The target is subunit F of the V-type ATP synthase from a Hydrogenedentes bacterium. Its site combines a strand, the loop that follows it and neighbouring helices, and the binder is a nanobody.

Target sequence: MPNVIALTRGQTSLQLSLAGVFVEETQTVDEAEKRLGELLETREARVIIVQEEYRTEFSEWFVERVRRHKGLPLIVYCPAFEEEDSNVDAYLTAVLKPAIGYEIRLE

Starting nanobody: QVQLAESGGGLVQPGGSLRLSCSASGGTGSLVYMGWYRQAPGKQRELVASIVDLQIIITNYADSVKGRFTISRDNVEKRVYLEMNNLKPEDTAVYYCNAFFGPRQYWGQGTQVTVSS

Modelled complex:
């Protein structure tokens, strides 16, 4: 099981794959909700990156389940990257790398 | 229309302390990251400290400031602080606030910190 798994679609999946992130591309919010639920239960991954648009589309019950989740895996919502004004590398470095490093330190 | 406003810079003697503050306003999207960078004359801008607010608070520091600087965030407001203790002449630089609103990176205008005997 990879330490970092992305549940994303489209251009976001492409950009994350190019940056070396393991992507389980999801086509629908229902797929994302089911898969995230499984990953939260098994706790085998350390960080799960989720397409931000899914957060607003998840059922209210599932949003609350995610909010109450404690410990690993950490859940990071990834914004859509637009080609001209996105800084994918800076975002990954600023947001994602600290999350991965936190897992190593186990603070 | 995003504005990052820094304050708290100044002149201090070696061994002294300063507290920098930065507030963010006008942005849209999730604000999960704020940080401090610095740039000394003739040198490249470098990361000093950052704070990522996920399910937990995650902080990161440059090796040169570990144990002396502390970053913290006001959870109610979009504001970040940098407590700088045991300041050294090599800490002299312009300190810049940095934030992401969604995938877009923003910078403040900078505040001067001078450590001199």
């Amino acid at each position: 099981m990879p330490n970092v798994i992305a549940l994303t679609r489209g251009q976001t999946s492409l950009q994350l794959s190019l940056a070396g992130v393991f992507v389980e591309e999801t086509q629908t919010v229902d797929e994302a909700e089911k898969r995230l639920g499984e990953l939260l239960e098994t706790r085998e991954a350390r960080v799960i990156i989720v397409q931000e648009e899914y957060r607003t589309e998840f059922s209210e019950w599932f949003v609350e389940r995610v909010r109450r989740h404690k410990g690993l895996p950490l859940i990071v919502y990834c914004p859509a990257f637009e080609e001209e004004d996105s800084n994918v590398d800076a975002y990954l470095t600023a947001v994602l790398k600290p999350a991965i490093g936190y897992e190593i330190r186990l603070e | 229309q995003v504005q990052l406003a820094e304050s708290g810079g100044g002149l201090v003697q070696p061994g002294g302390s300063l507290r920098l503050s930065c507030s963010a306003s006008g942005g849209t999207g999730s604000l999960v990251y704020m940080g401090w960078y610095r740039q000394a004359p003739g040198k490249q801008r470098e990361l000093v400290a950052s704070i990522v607010d996920l399910q937990i608070i995650i902080t990161n520091y440059a090796d040169s400031v570990k144990g002396r600087f502390t970053i913290s965030r006001d959870n109610v407001e979009k504001r970040v602080y940098l407590e700088m203790n045991n300041l050294k002449p090599e800490d002299t630089a312009v300190y810049y606030c940095n934030a992401f609103f969604g995938p877009r990176q923003y910078w403040g205008q900078g505040t001067q910190v001078t450590v001199s005997s």

Numbering is sequential along each chain and follows no antibody scheme. All structures and effects here are computed, and none is measured.

## Mutant V52I

Versus the running best, initially the starting nanobody, the V52I variant is predicted to be the stronger binder. In CDR2, Val52 packs on target Pro98; isoleucine, one carbon larger, also reaches target Val95, probably filling this nonpolar patch better. Elsewhere, binder Phe100 gains target Val95, the binder's Gln105 backbone hydrogen-bonds to target Asn87, and binder Ile58 leaves target Pro98. V52I is carried forward.

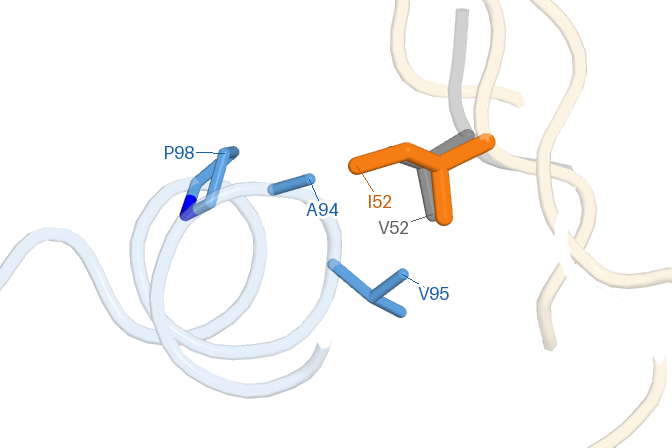
V52I beside target Ala94, Val95 and Pro98, with the old side chain gray, the new one orange and target residues blue. Only one of the repeated predictions is pictured each time, with dashes for its possible hydrogen bonds; only those that persist from model to model count as bonds in the text.

## Mutant Q105N

The modelled complex with the Q105N variant holds together less tightly than that of the running best. In CDR3, Gln105 both packs on target Asn87 and hydrogen-bonds to it through the binder backbone. The shorter asparagine only grazes target Asn87 and Ala90, which may explain the decline.

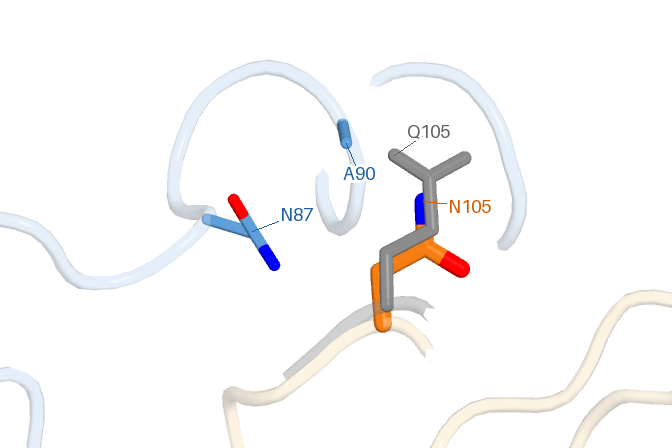
Q105N with target Asn87 and Ala90.

## Mutant Q55L

Introducing Q55L is expected to lower binding. In CDR2, Gln55 packs on target Ile75 and hydrogen-bonds to its backbone. Leucine packs on target Ile75 and Tyr77 but has no amide, so in this pose the extra packing apparently cannot repay the lost bond.

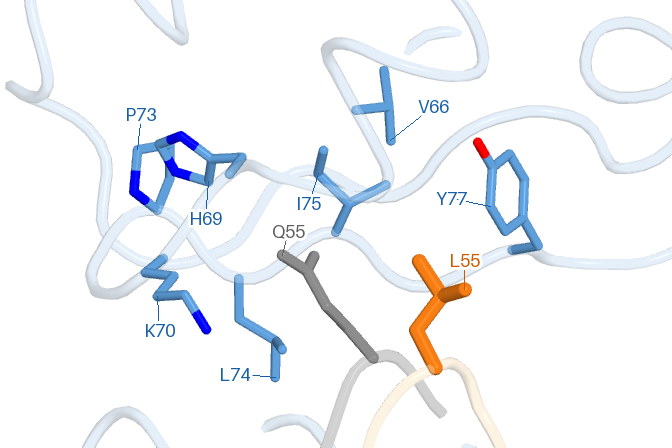
Q55L near target Leu74, Ile75 and Tyr77.

## Mutant P103V

The P103V variant's computed affinity is lower than that of the running best. In CDR3, Pro103 rests on target Pro79, Phe81 and Ser86 and shares a backbone-to-backbone hydrogen bond with target Asn87. Valine keeps the first two and adds target Tyr91, but loses Ser86 and the bond. Binder Phe100, Arg104 and Gln105 also lose contacts, suggesting a shifted loop.

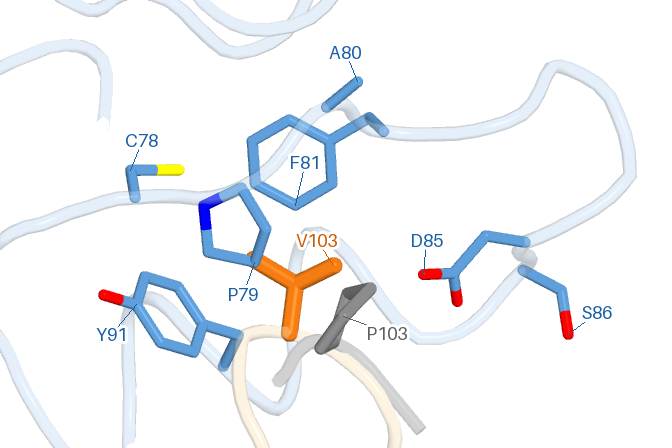
P103V among target Pro79, Phe81, Ser86 and Tyr91.

## Mutant P103L

Versus the running best, the P103L variant is predicted to be the weaker binder. Leucine also trades target Ser86 for Tyr91. Its backbone still bonds to target Asn87, but binder Gln105 lets go of that residue. A medium-sized aliphatic group seems to gain too little to justify replacing proline's rigid ring.

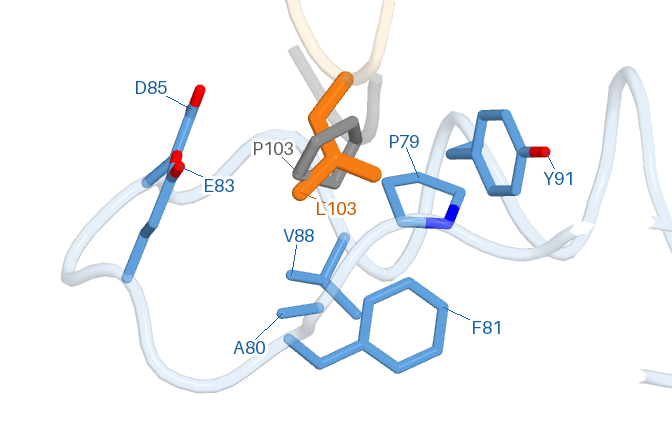
P103L with target Pro79, Phe81 and Tyr91.

## Mutant I56V

The I56V variant is modelled to bind about as tightly as the running best. In CDR2, Ile56 packs on target Leu74, which the smaller valine only brushes, and binder Gln55 stops packing on target Ile75. These contacts appear to contribute little here. Ile56 stays.

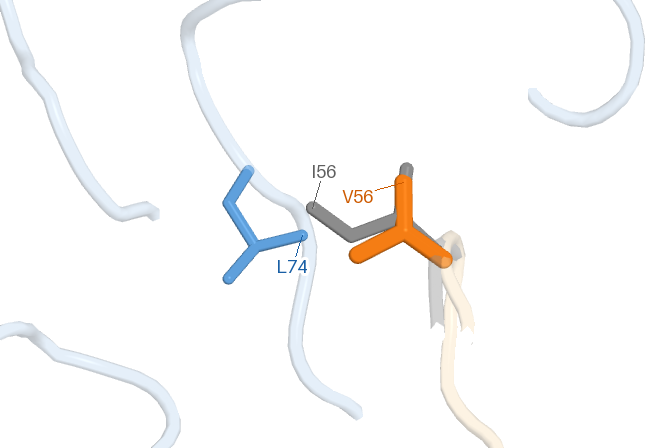
I56V beside target Leu74.

## Mutant P103T

Introducing P103T is expected to lower binding. Like valine, threonine touches target Pro79, Phe81 and Tyr91 while giving up Ser86 and the backbone bond with Asn87. Binder Gln105 and Gln55 lose contacts too. The hydroxyl gains no hydrogen bond to the target, so little seems to offset the losses.

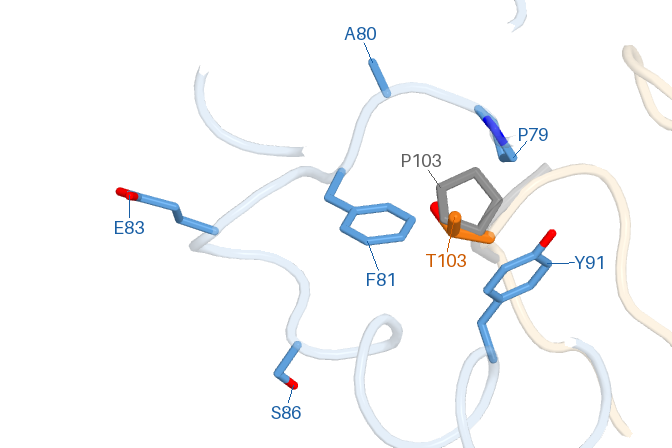
P103T near target Pro79, Phe81, Ser86 and Tyr91.

## Mutant L54E

Compared with the running best, the L54E variant has lower predicted affinity. In CDR2, Leu54 packs on target Val76, whereas glutamate forms a salt bridge with target Arg55. A charged group must shed water to enter an interface, and the bridge probably fails to cover both that cost and the lost packing.

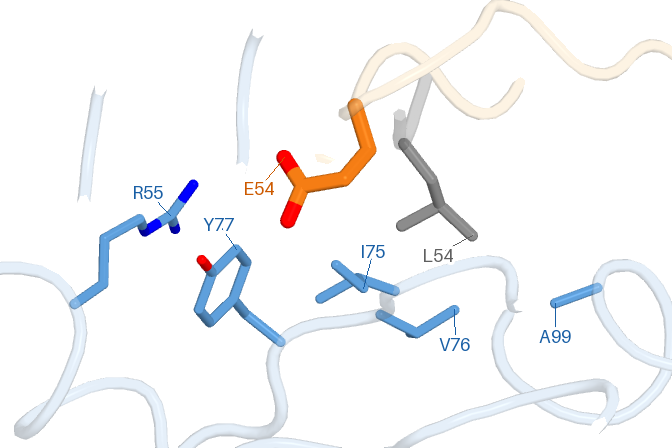
L54E with target Arg55, Val76 and Tyr77.

## Mutant F100T

Versus the running best, the F100T variant is predicted to be a far weaker binder. In CDR3, Phe100 lies across target Ala90, Tyr91, Ala94 and Val95. With threonine, no reliable binding arrangement emerges, so its contacts cannot be described. A small polar residue presumably cannot cover this hydrophobic helix face.

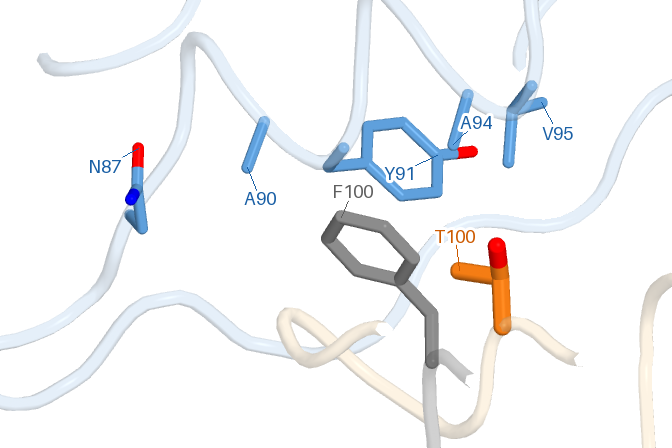
F100T with target Ala90, Tyr91, Ala94 and Val95.

## Mutant Q55M

The modelled Q55M complex is less tight than that of the running best. Methionine packs on target Leu74 and Ile75 but loses glutamine's hydrogen bond to the Ile75 backbone. As with leucine, nonpolar contact seems a poor substitute in this pose.

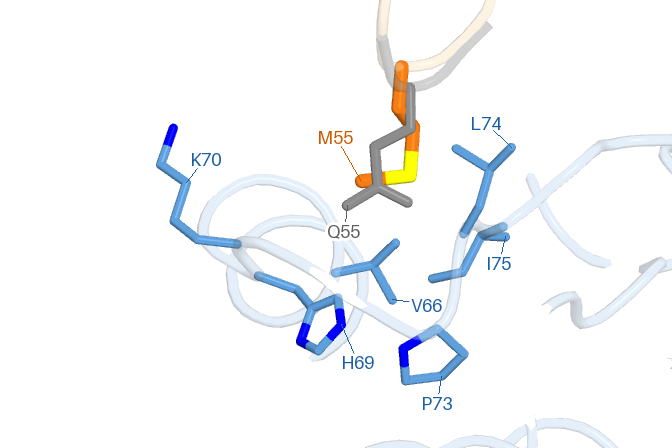
Q55M beside target Pro73, Leu74 and Ile75.

## Mutant P103W

Introducing P103W is expected to raise binding greatly. Tryptophan keeps proline's packing partners and its backbone bond with target Asn87, and adds target Gln15, Leu16, Cys78, Val88, Tyr91 and Leu92. Its ring NH also bonds to the target's Pro79 backbone. The large indole apparently fills a pocket that the smaller substitutions could not.

Elsewhere, binder Leu54 gains a backbone-to-backbone bond with target Tyr77, and binder Gln55 moves from target Ile75 to target Arg55 and Tyr77. Binder Gln105 loses its hold on target Asn87, so that contact can evidently be spared. P103W is carried forward.

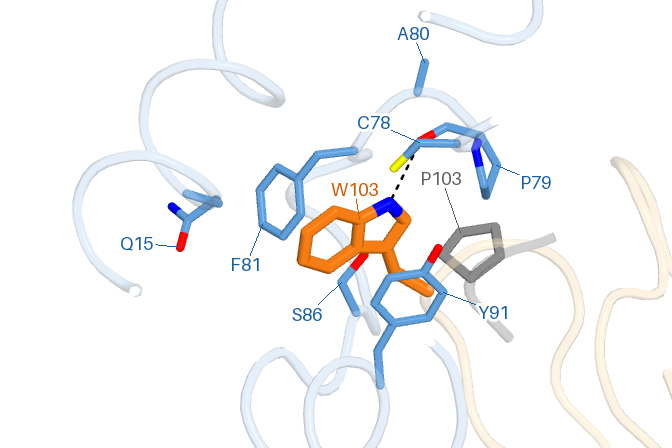
P103W among target Gln15, Cys78, Pro79, Phe81, Ser86 and Tyr91.

## Mutant S30K/Q55G/I58A

The S30K/Q55G/I58A variant's computed affinity is higher than that of the running best. In CDR1, Lys30 replaces serine's hydrogen bond to target Glu52 with a salt bridge, although it sits near the like charge of target Arg55. In CDR2, Gly55 all but withdraws from target Arg55 and Tyr77, and Ala58 from target Ala99, while binder Leu54 gains target Leu96.

Binder Gln55 had already left target Ile75, which may explain why it can now be replaced. No substitution can be credited alone, and all three are carried forward.

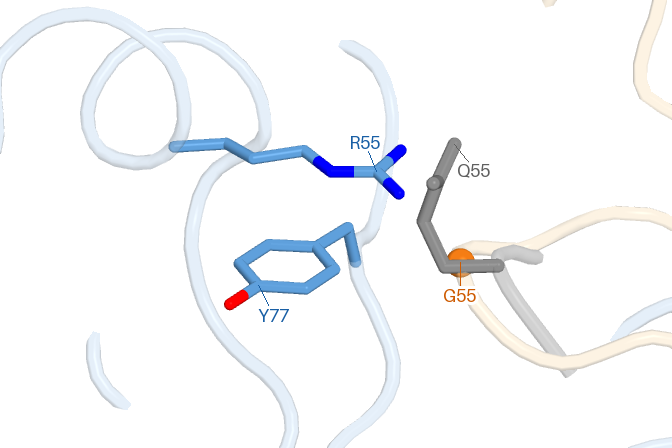
The Q55G substitution with target Arg55 and Tyr77.

## Mutant L54F

Versus the running best, the L54F variant is predicted to bind far more weakly. Phenylalanine keeps the backbone bond with target Tyr77 but exchanges target Val95 and Leu96 for Val76 and Ala99. Binder Ile56 also loses target Leu74 and Val76. The rigid ring probably fits badly and displaces its neighbour, so hydrophobicity alone seems insufficient here.

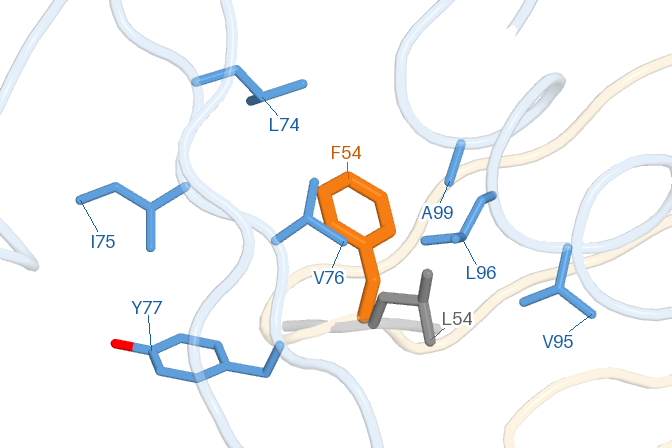
L54F among target Val76, Tyr77, Val95, Leu96 and Ala99.

## Mutant Y33H

The Y33H variant is modelled to bind about as tightly as the running best. In CDR1, Tyr33 packs on target Ala94 and Val95. Histidine retains only Val95, but binder Val32 now touches that residue too, perhaps compensating. Tyr33 stays.

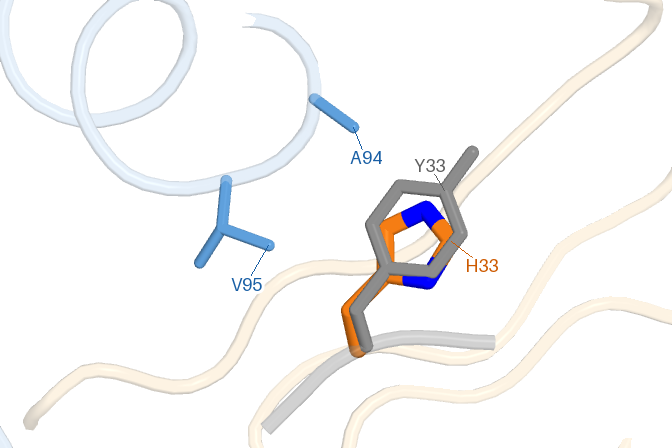
Y33H beside target Ala94 and Val95.

## Mutant Y33R/I56F/R104P

Introducing Y33R/I56F/R104P is expected to lower binding sharply, and the variant has no trustworthy modelled complex. Beforehand, binder Tyr33 packs on target Ala94 and Val95, and binder Ile56 on target Leu74 and Val76. In CDR3, Arg104 forms a salt bridge with target Glu82 and packs on target Asp85. New charge at a nonpolar patch, added bulk or the lost bridge could each be responsible.

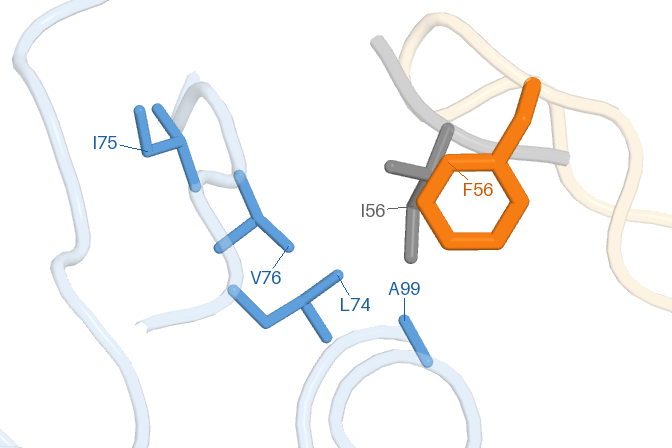
I56F, with the variant laid onto the earlier design's pose, near target Leu74, Val76 and Ala99.

## Mutant Q105L

Compared with the running best, the Q105L variant has far lower predicted affinity. Binder Gln105 now only skims target Asp85, Asn87 and Ala90, yet leucine leaves the binder without a credible placement. Such faint contacts do not explain so large an effect.

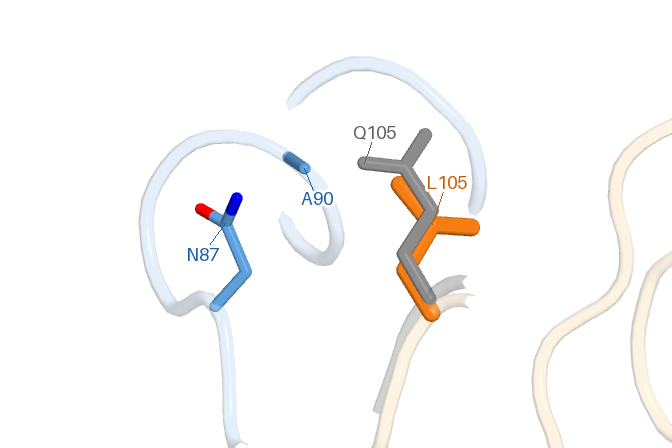
Q105L, laid onto the earlier design's pose, near target Asn87 and Ala90.

## What the target asks of a binder

The best design overall carries S30K/V52I/Q55G/I58A/P103W. It is predicted to bind far better than the starting nanobody, with a confidently modelled interface.

Final nanobody: QVQLAESGGGLVQPGGSLRLSCSASGGTGKLVYMGWYRQAPGKQRELVASIIDLGIIATNYADSVKGRFTISRDNVEKRVYLEMNNLKPEDTAVYYCNAFFGWRQYWGQGTQVTVSS

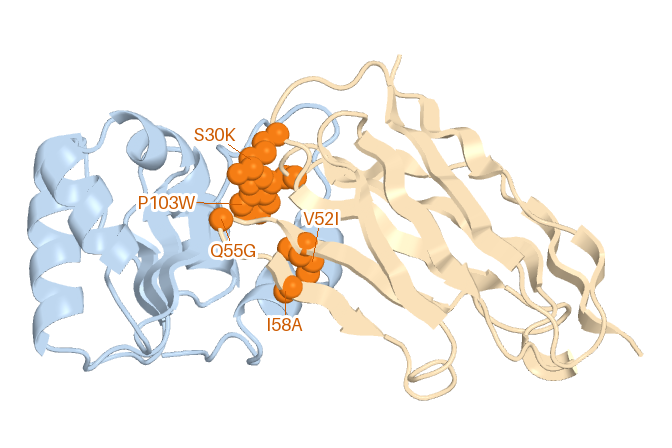
The whole final complex, with the target pale blue, the binder pale orange and side chains that differ from the start as orange spheres.

The predictions favor two aromatic anchors in CDR3: tryptophan at 103, in the pocket around target Pro79, Phe81 and Tyr91, and phenylalanine at 100, on the helix from target Ala90 to Val95. In CDR2 they favor aliphatic side chains, with Ile52 against target Val95 and Pro98, and Leu54 against target Val95 and Leu96, its backbone paired with target Tyr77.

Binder position 56 accepts isoleucine or valine, and 33 tyrosine or histidine. Binder Lys30 and Arg104 meet target Glu52 and Glu82, though neither salt bridge is tested alone. Small residues at binder positions 55 and 58 are supported only alongside Lys30 and Trp103.

The predictions disfavor threonine at binder position 100, valine, leucine or threonine at 103, and glutamate or phenylalanine at 54. They also argue against leucine or methionine at 55 where glutamine bonds to the target backbone, and against replacing Gln105 with asparagine or leucine.